Interviewer: The target is the ribosomal processing cysteine protease Prp from Anaerococcus: MIDVTLLIKKEKRLGFAIKGHANFDQHGYDIVCAAVSILSYTAVNTLDYYEIDFDFFDDENEMKVSLKNSNEKSEIILNNFEIGIKTLLTNYNEYVNLNYREV

The starting binder is a nanobody: QVQLQESGGGLVQAGGSLRLSCAASGSTFIIFRMGWYRQAPGKEREQVAGIFSYGTTTYADSVKGRFTISRDNDTVYLQMNSLKPEDTAVYYCAAALPDLSVSSFSIAYWGQGTQVTVSS

In silico complex, binder last:
């Protein structure tokens, strides 16, 4: 199970966190892990490309991206990430959770 | 394969400065993130600073304002100012590539480490 958490403040997206287990040997898990990974890395790379300040935490168990403030570009990027995860849930909801946390 | 070569460690008095360098060689496709980690005796390895492909930098709270990471092509630098005895550790250069396993957002390549010792 992959847990995706959107970080929210007053309905603005301020980042996300991703947690999951390393022991996925099933081919179905490989596809879902790859989809979540490309969505998350693309979001981070796009924030970086547009010079949006963010904090980044990455260890063996969790990846976390957080912003102090939102702007028009960061909202679009993080909304795109959220939409991507929701799209994935349409067919793979047994492998991915989407949660929201007020920050 | 990417190879990381660190330099610039040593012994310095508290309040002093050091500059670490890390040269990356080999396949130079987009390296998602390069950075510096450190490990003091008996402690877990911890992130010190990172720099992303397009220049965004991140810092551990304990080093903000004192350390500056920068990049020139495939070489990453860590300027360490106002050093404290608590900064004593082995410092490792690291390079991250996209990992398609979500549960393993780990560094793909590590350097050998360079000792930084800050005396009182």

Where do they meet?

Designer: Numbering each chain sequentially, without an antibody scheme, the binder's CDR2 loop hydrogen-bonds to the target's helical D48 and rests against its F54 and F56. CDR1 and CDR3 flank the target's Y41, with CDR3 reaching A34. All structures and binding changes here are computed, and none is confirmed by measurement. Each candidate is compared with the best design so far, the parent sequence.

Interviewer: How do the binder swaps R33->F and G55->Y affect binding strength?

Designer: Predicted strength increases, and this becomes the parent sequence. Y55 keeps the backbone hydrogen bond to the target's D48 and adds packing against Y49 and E51. F33 loses the arginine's contact with the target's F56. The added packing may help, but neither swap is tested alone.

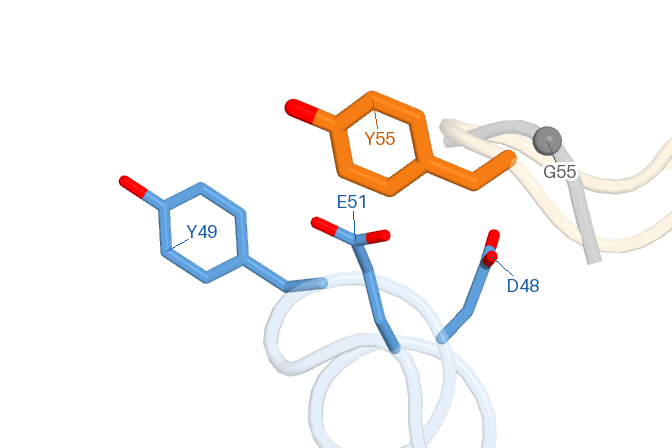
G55->Y beside the target's D48, Y49 and E51, with the old side chain gray, the new one orange and target residues blue. These views use one predicted model apiece and draw its polar contacts as dashes; the description keeps to bonds found in a majority of the models.

Interviewer: Give a verdict on F52->L, S53->R and F105->S: tighter, looser or the same?

Designer: Tighter, as modelled, and all are kept. L52 retains the target's V44, F54 and F56 and adds D48, while R53 gives up a hydrogen bond to N45. S105 trades aromatic packing on the target's Y41 and F56 for a hydrogen bond to D58. The framework joins in, Y37 bonding to the target's D58 backbone and R45 forming a salt bridge with E60. A small polar residue may suit this acidic patch.

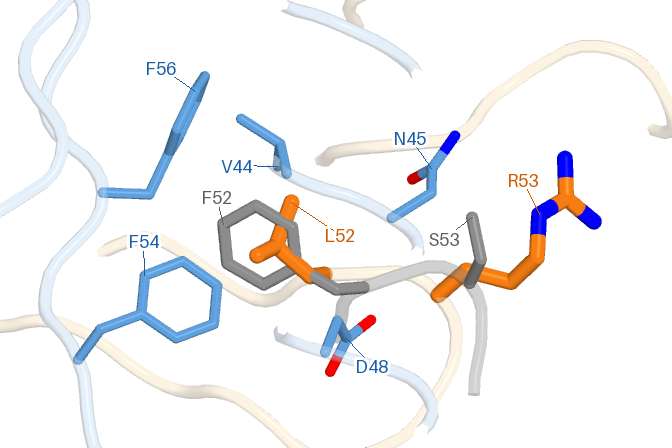
F52->L and S53->R with the target's V44, N45, D48, F54 and F56.

Interviewer: Is binding lost with F32->M and S105->T?

Designer: Yes, predicted binding declines sharply, so both are dropped. M32 leaves the target's Y41 and F56 for N45, plausibly missing the ring-to-ring packing. T105 shifts to the target's I18 and K19, losing the D58 hydrogen bond.

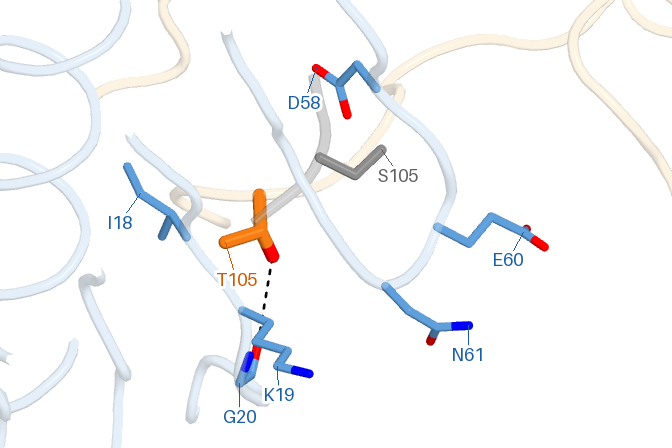
S105->T with the target's I18, K19, G20, D58, E60 and N61.

Interviewer: What happens when the binder carries L97->V?

Designer: Binding probably improves in the model, and the swap stays. This CDR3 leucine has no stable target contact and valine only grazes the target's Y41, so contacts don't explain the gain.

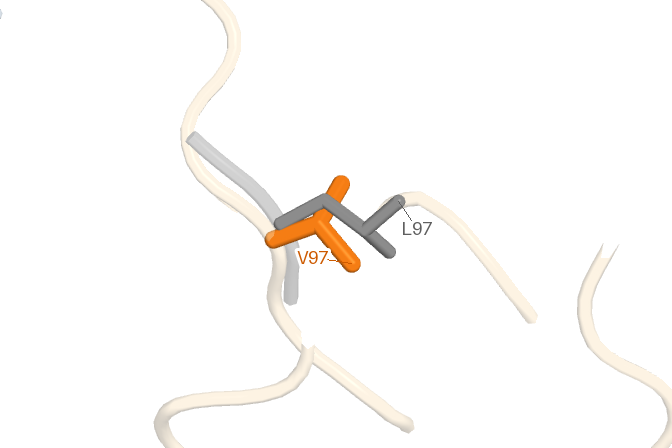
L97->V, with no target residue near enough to draw.

Interviewer: What is the impact of R53->G and L100->Q?

Designer: Computed binding strength falls steeply, and the candidate is discarded. No reliable pose emerges, so its contacts are unknown. In the parent sequence, R53's backbone bonds to the target's D48, and L100 lies against A34, S37, I38 and Y41. Glycine could loosen CDR2, and polar glutamine may suit that largely nonpolar surface poorly.

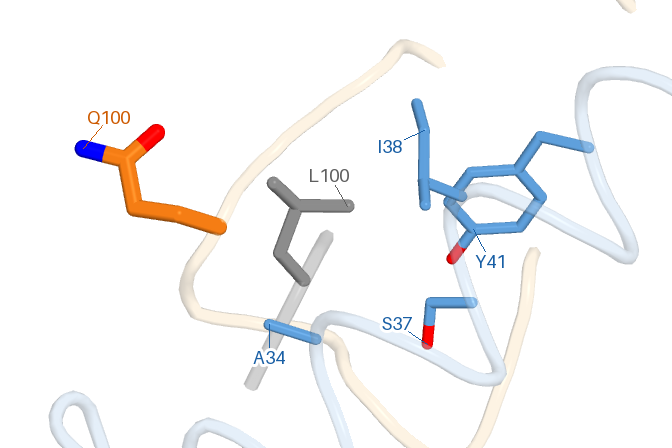
L100->Q, laid onto the parent sequence's pose, with the target's A34, S37, I38 and Y41.

Interviewer: Tighter, looser or the same with T58->I and S103->D?

Designer: Far looser, by prediction, and neither is kept. I58 still touches the target's F56 but has no hydroxyl to bond to its backbone. The framework's Q47 also loses its bonds to that strand. D103 leaves the target's V36 and merely brushes H21.

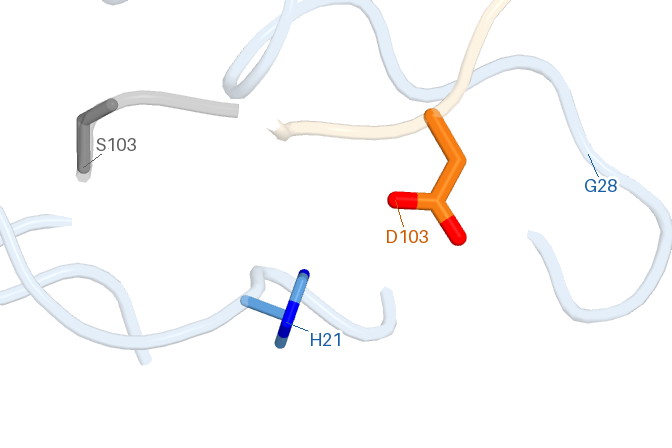
S103->D, with the old binder laid onto the new pose, near the target's H21 and G28.

Interviewer: Does binding suffer with F29->D, Y55->G, A96->G and V102->I?

Designer: No, a gain is predicted, giving a new parent sequence. Y55 only skims the target's D48 by now, and glycine restores the backbone hydrogen bond. The larger I102 keeps its backbone bond to the target's S37 and reaches H27, while neighboring S103 gains bonds to C33 and S37. Positions 29 and 96 make no lasting contact before or after. The credit can't be divided.

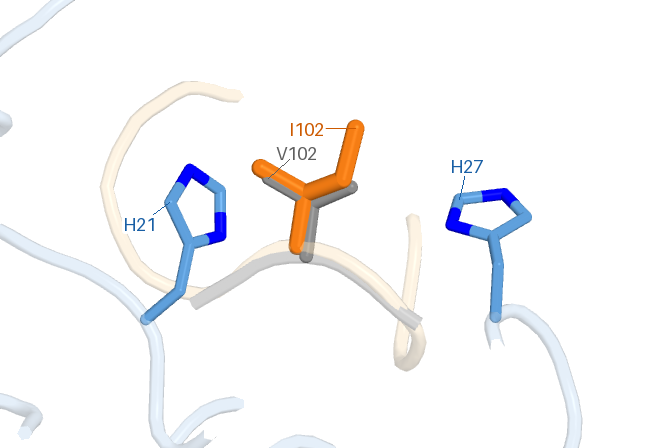
V102->I with the target's H21 and H27.

Interviewer: What happens with P98->A and S104->G?

Designer: Modelled binding stays about level, so the parent sequence stands. A98 still meets the target's Y41. G104 loses K19 but keeps the backbone bonds to E62 and M63, which need no side chain. The binder's S103 loses its new hydrogen bonds at little apparent cost.

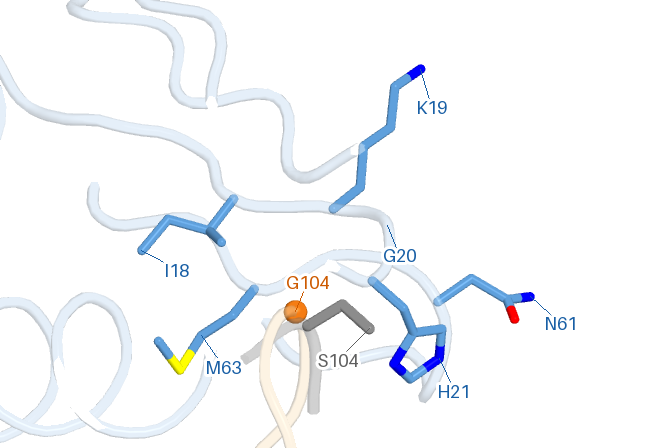
S104->G with the target's I18, K19, G20, H21, N61 and M63.

Interviewer: How do L52->F, Y54->F, S101->D and S105->F affect binding?

Designer: Predicted strength drops heavily, and they are set aside. Binder positions 52 and 54 keep their partners, which points elsewhere. D101 loses serine's hydrogen bond to the target's H27. F105 moves from the target's D58 and E60 to Y41 and M63, and the framework's Y37 and R45 links vanish, the same ones that arrive with S105.

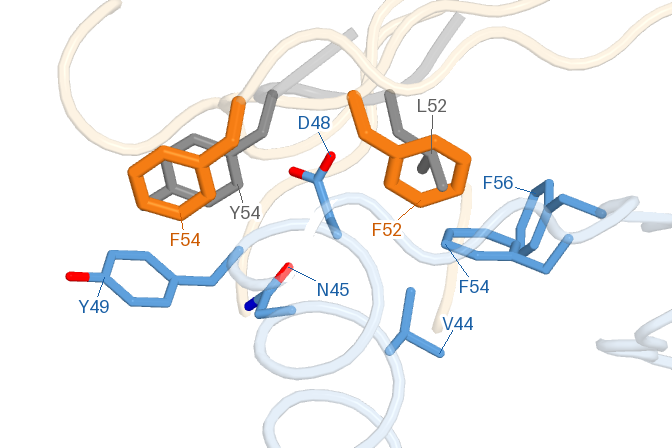
L52->F and Y54->F with the target's V44, N45, D48, Y49, F54 and F56.

Interviewer: Your verdict on L100->Y, S103->N, S104->T and S105->T?

Designer: Much looser in the prediction, so none stays. Y100 holds the target's A34 but loses S37 and I38. N103 loses the bond to C33, T104 the backbone pairing with E62 and M63, and T105 the bond to D58. Enlarging all these side chains may unseat CDR3.

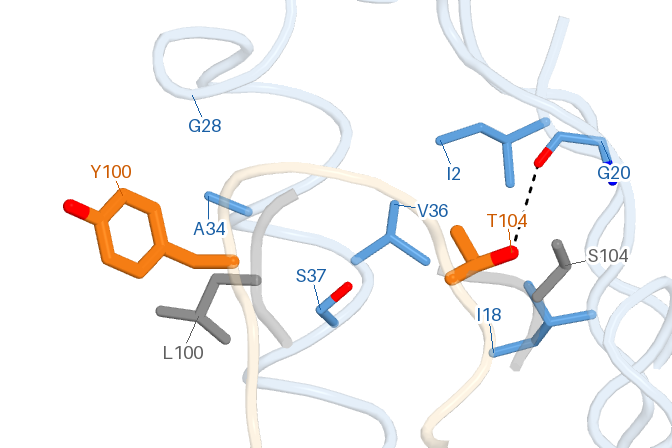
S104->T and L100->Y with the target's I2, I18, G20, G28, A34, V36 and S37.

Interviewer: Is binding lost with F33->G, Y54->H and T58->R?

Designer: Yes, a severe decline is predicted, with no trustworthy pose, and the parent sequence stays. There, F33 rests on the target's F56, Y54 on D48 and Y49, and T58 bonds to the F56 backbone. Disturbing them together may remove too much support.

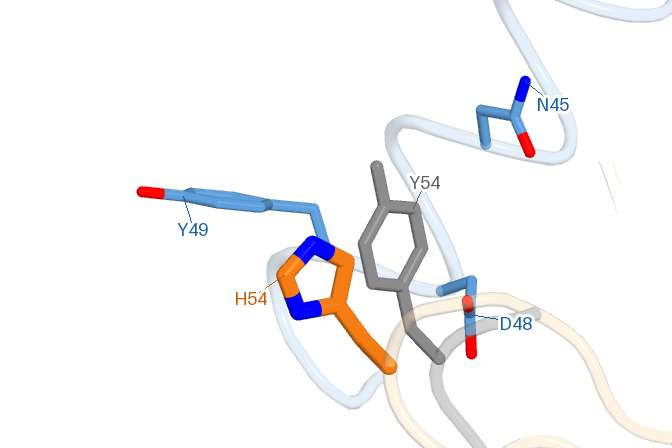
Y54->H with the target's N45, D48 and Y49.

Interviewer: What happens when the binder carries G55->A and L100->F?

Designer: Computed binding probably stays level, and neither is adopted. A55 loses the hydrogen bond to the target's D48, but F100 reproduces leucine's contacts with A34, S37 and I38. That surface seems to accept a nonpolar ring.

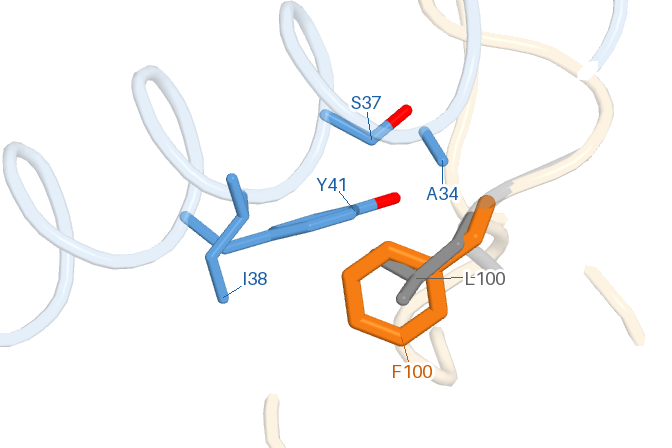
L100->F with the target's A34, S37, I38 and Y41.

Interviewer: What is the impact of Y54->N, S101->L, I102->L and I107->L?

Designer: Predicted strength decreases greatly, and all are dropped. N54 bonds to the target's D48 but loses the ring's packing against Y49. L101 and L102 both lose the target's H27, while L107 keeps D58 and E60. Either the lost ring or the lost histidine contacts could be responsible.

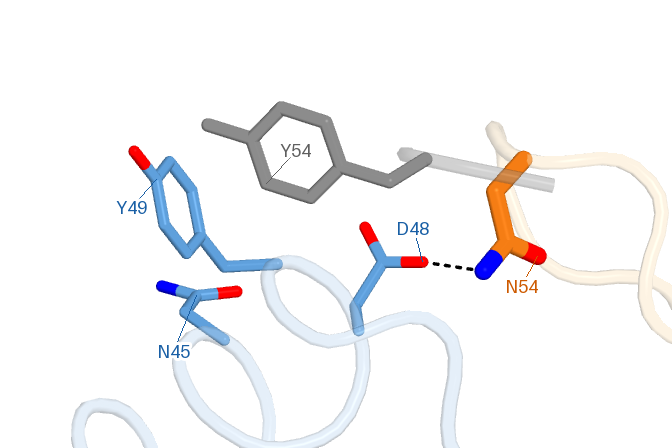
Y54->N with the target's N45, D48 and Y49.

Interviewer: Tighter, looser or the same for G55->L, T56->S and I102->P?

Designer: Looser, as computed, so the parent sequence holds. S56 preserves threonine's contacts, and L55 loses its bond to the target's D48. P102 trades the target's H27 and S37 for F24. Since alanine at 55 loses the same bond with little effect, the proline, which restricts the backbone, is a plausible cause.

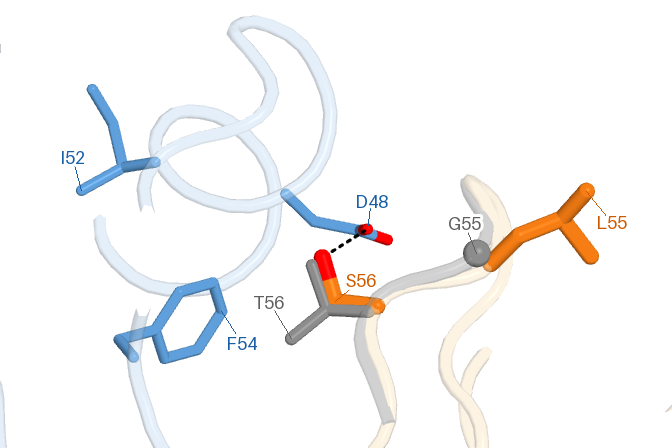
T56->S and G55->L with the target's D48, I52 and F54.

Interviewer: Is binding lost with S101->I and I107->K?

Designer: Yes, modelled binding declines, and neither is kept. K107 gains a salt bridge with the target's D58 but stops packing on E60. I101 cannot make serine's hydrogen bond to the target's H27. The new charge pair apparently doesn't compensate.

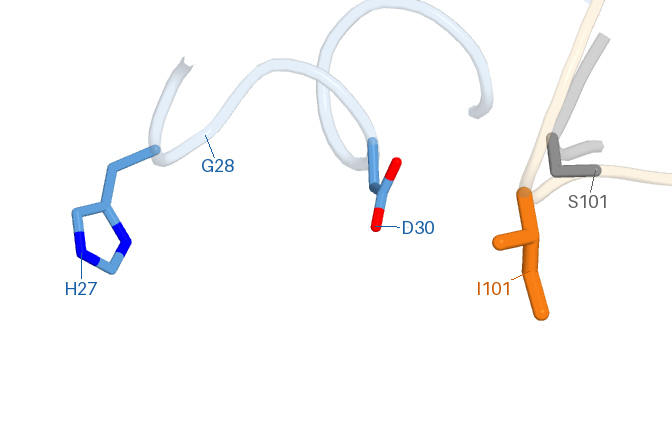
S101->I with the target's H27, G28 and D30.

Interviewer: What happens with P98->L?

Designer: Predicted binding is about unchanged, so proline stays. Leucine packs on the target's Y41, as proline and alanine do. The binder's S103 again loses its hydrogen bonds, suggesting they are dispensable.

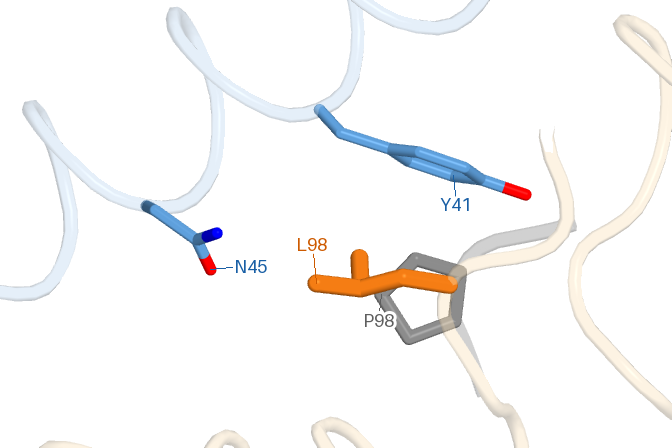
P98->L with the target's Y41 and N45.

Interviewer: Which design comes out best overall?

Designer: The seventh candidate, with a confidently modelled interface and far better predicted binding than the start. It carries F29->D, R33->F, F52->L, S53->R, A96->G, L97->V, V102->I and F105->S: QVQLQESGGGLVQAGGSLRLSCAASGSTDIIFFMGWYRQAPGKEREQVAGILRYGTTTYADSVKGRFTISRDNDTVYLQMNSLKPEDTAVYYCAAGVPDLSISSSSIAYWGQGTQVTVSS

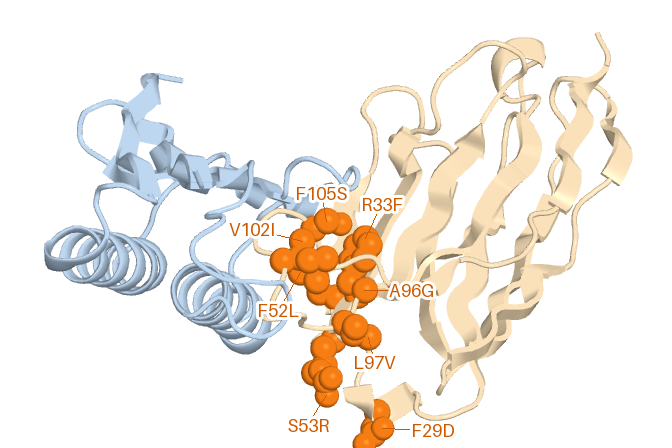
The final complex, target pale blue and binder pale orange, with side chains that differ from the start as orange spheres.

Interviewer: What does this target want from a binder?

Designer: Most swaps come in groups, so these are inferences. The predictions favor a CDR2 whose backbone bonds to the target's D48, supported by the binder's L52, aromatic Y54 and a hydroxyl at 56. They favor rings at binder positions 32 and 33 against the target's Y41 and F56, and T58 bonding to the F56 backbone.

In CDR3 they favor valine at 97, leucine or phenylalanine at 100, and S101 and I102 against the target's H27. Small side chains suit 103 to 105, especially S105, which bonds to the target's D58 while the framework's Y37 and R45 engage D58 and E60. Position 98 tolerates several nonpolar residues.

The predictions discourage enlarging the serines at 101 and 103 to 105, replacing Y54 or T58, and placing a polar group at 100 or proline at 102.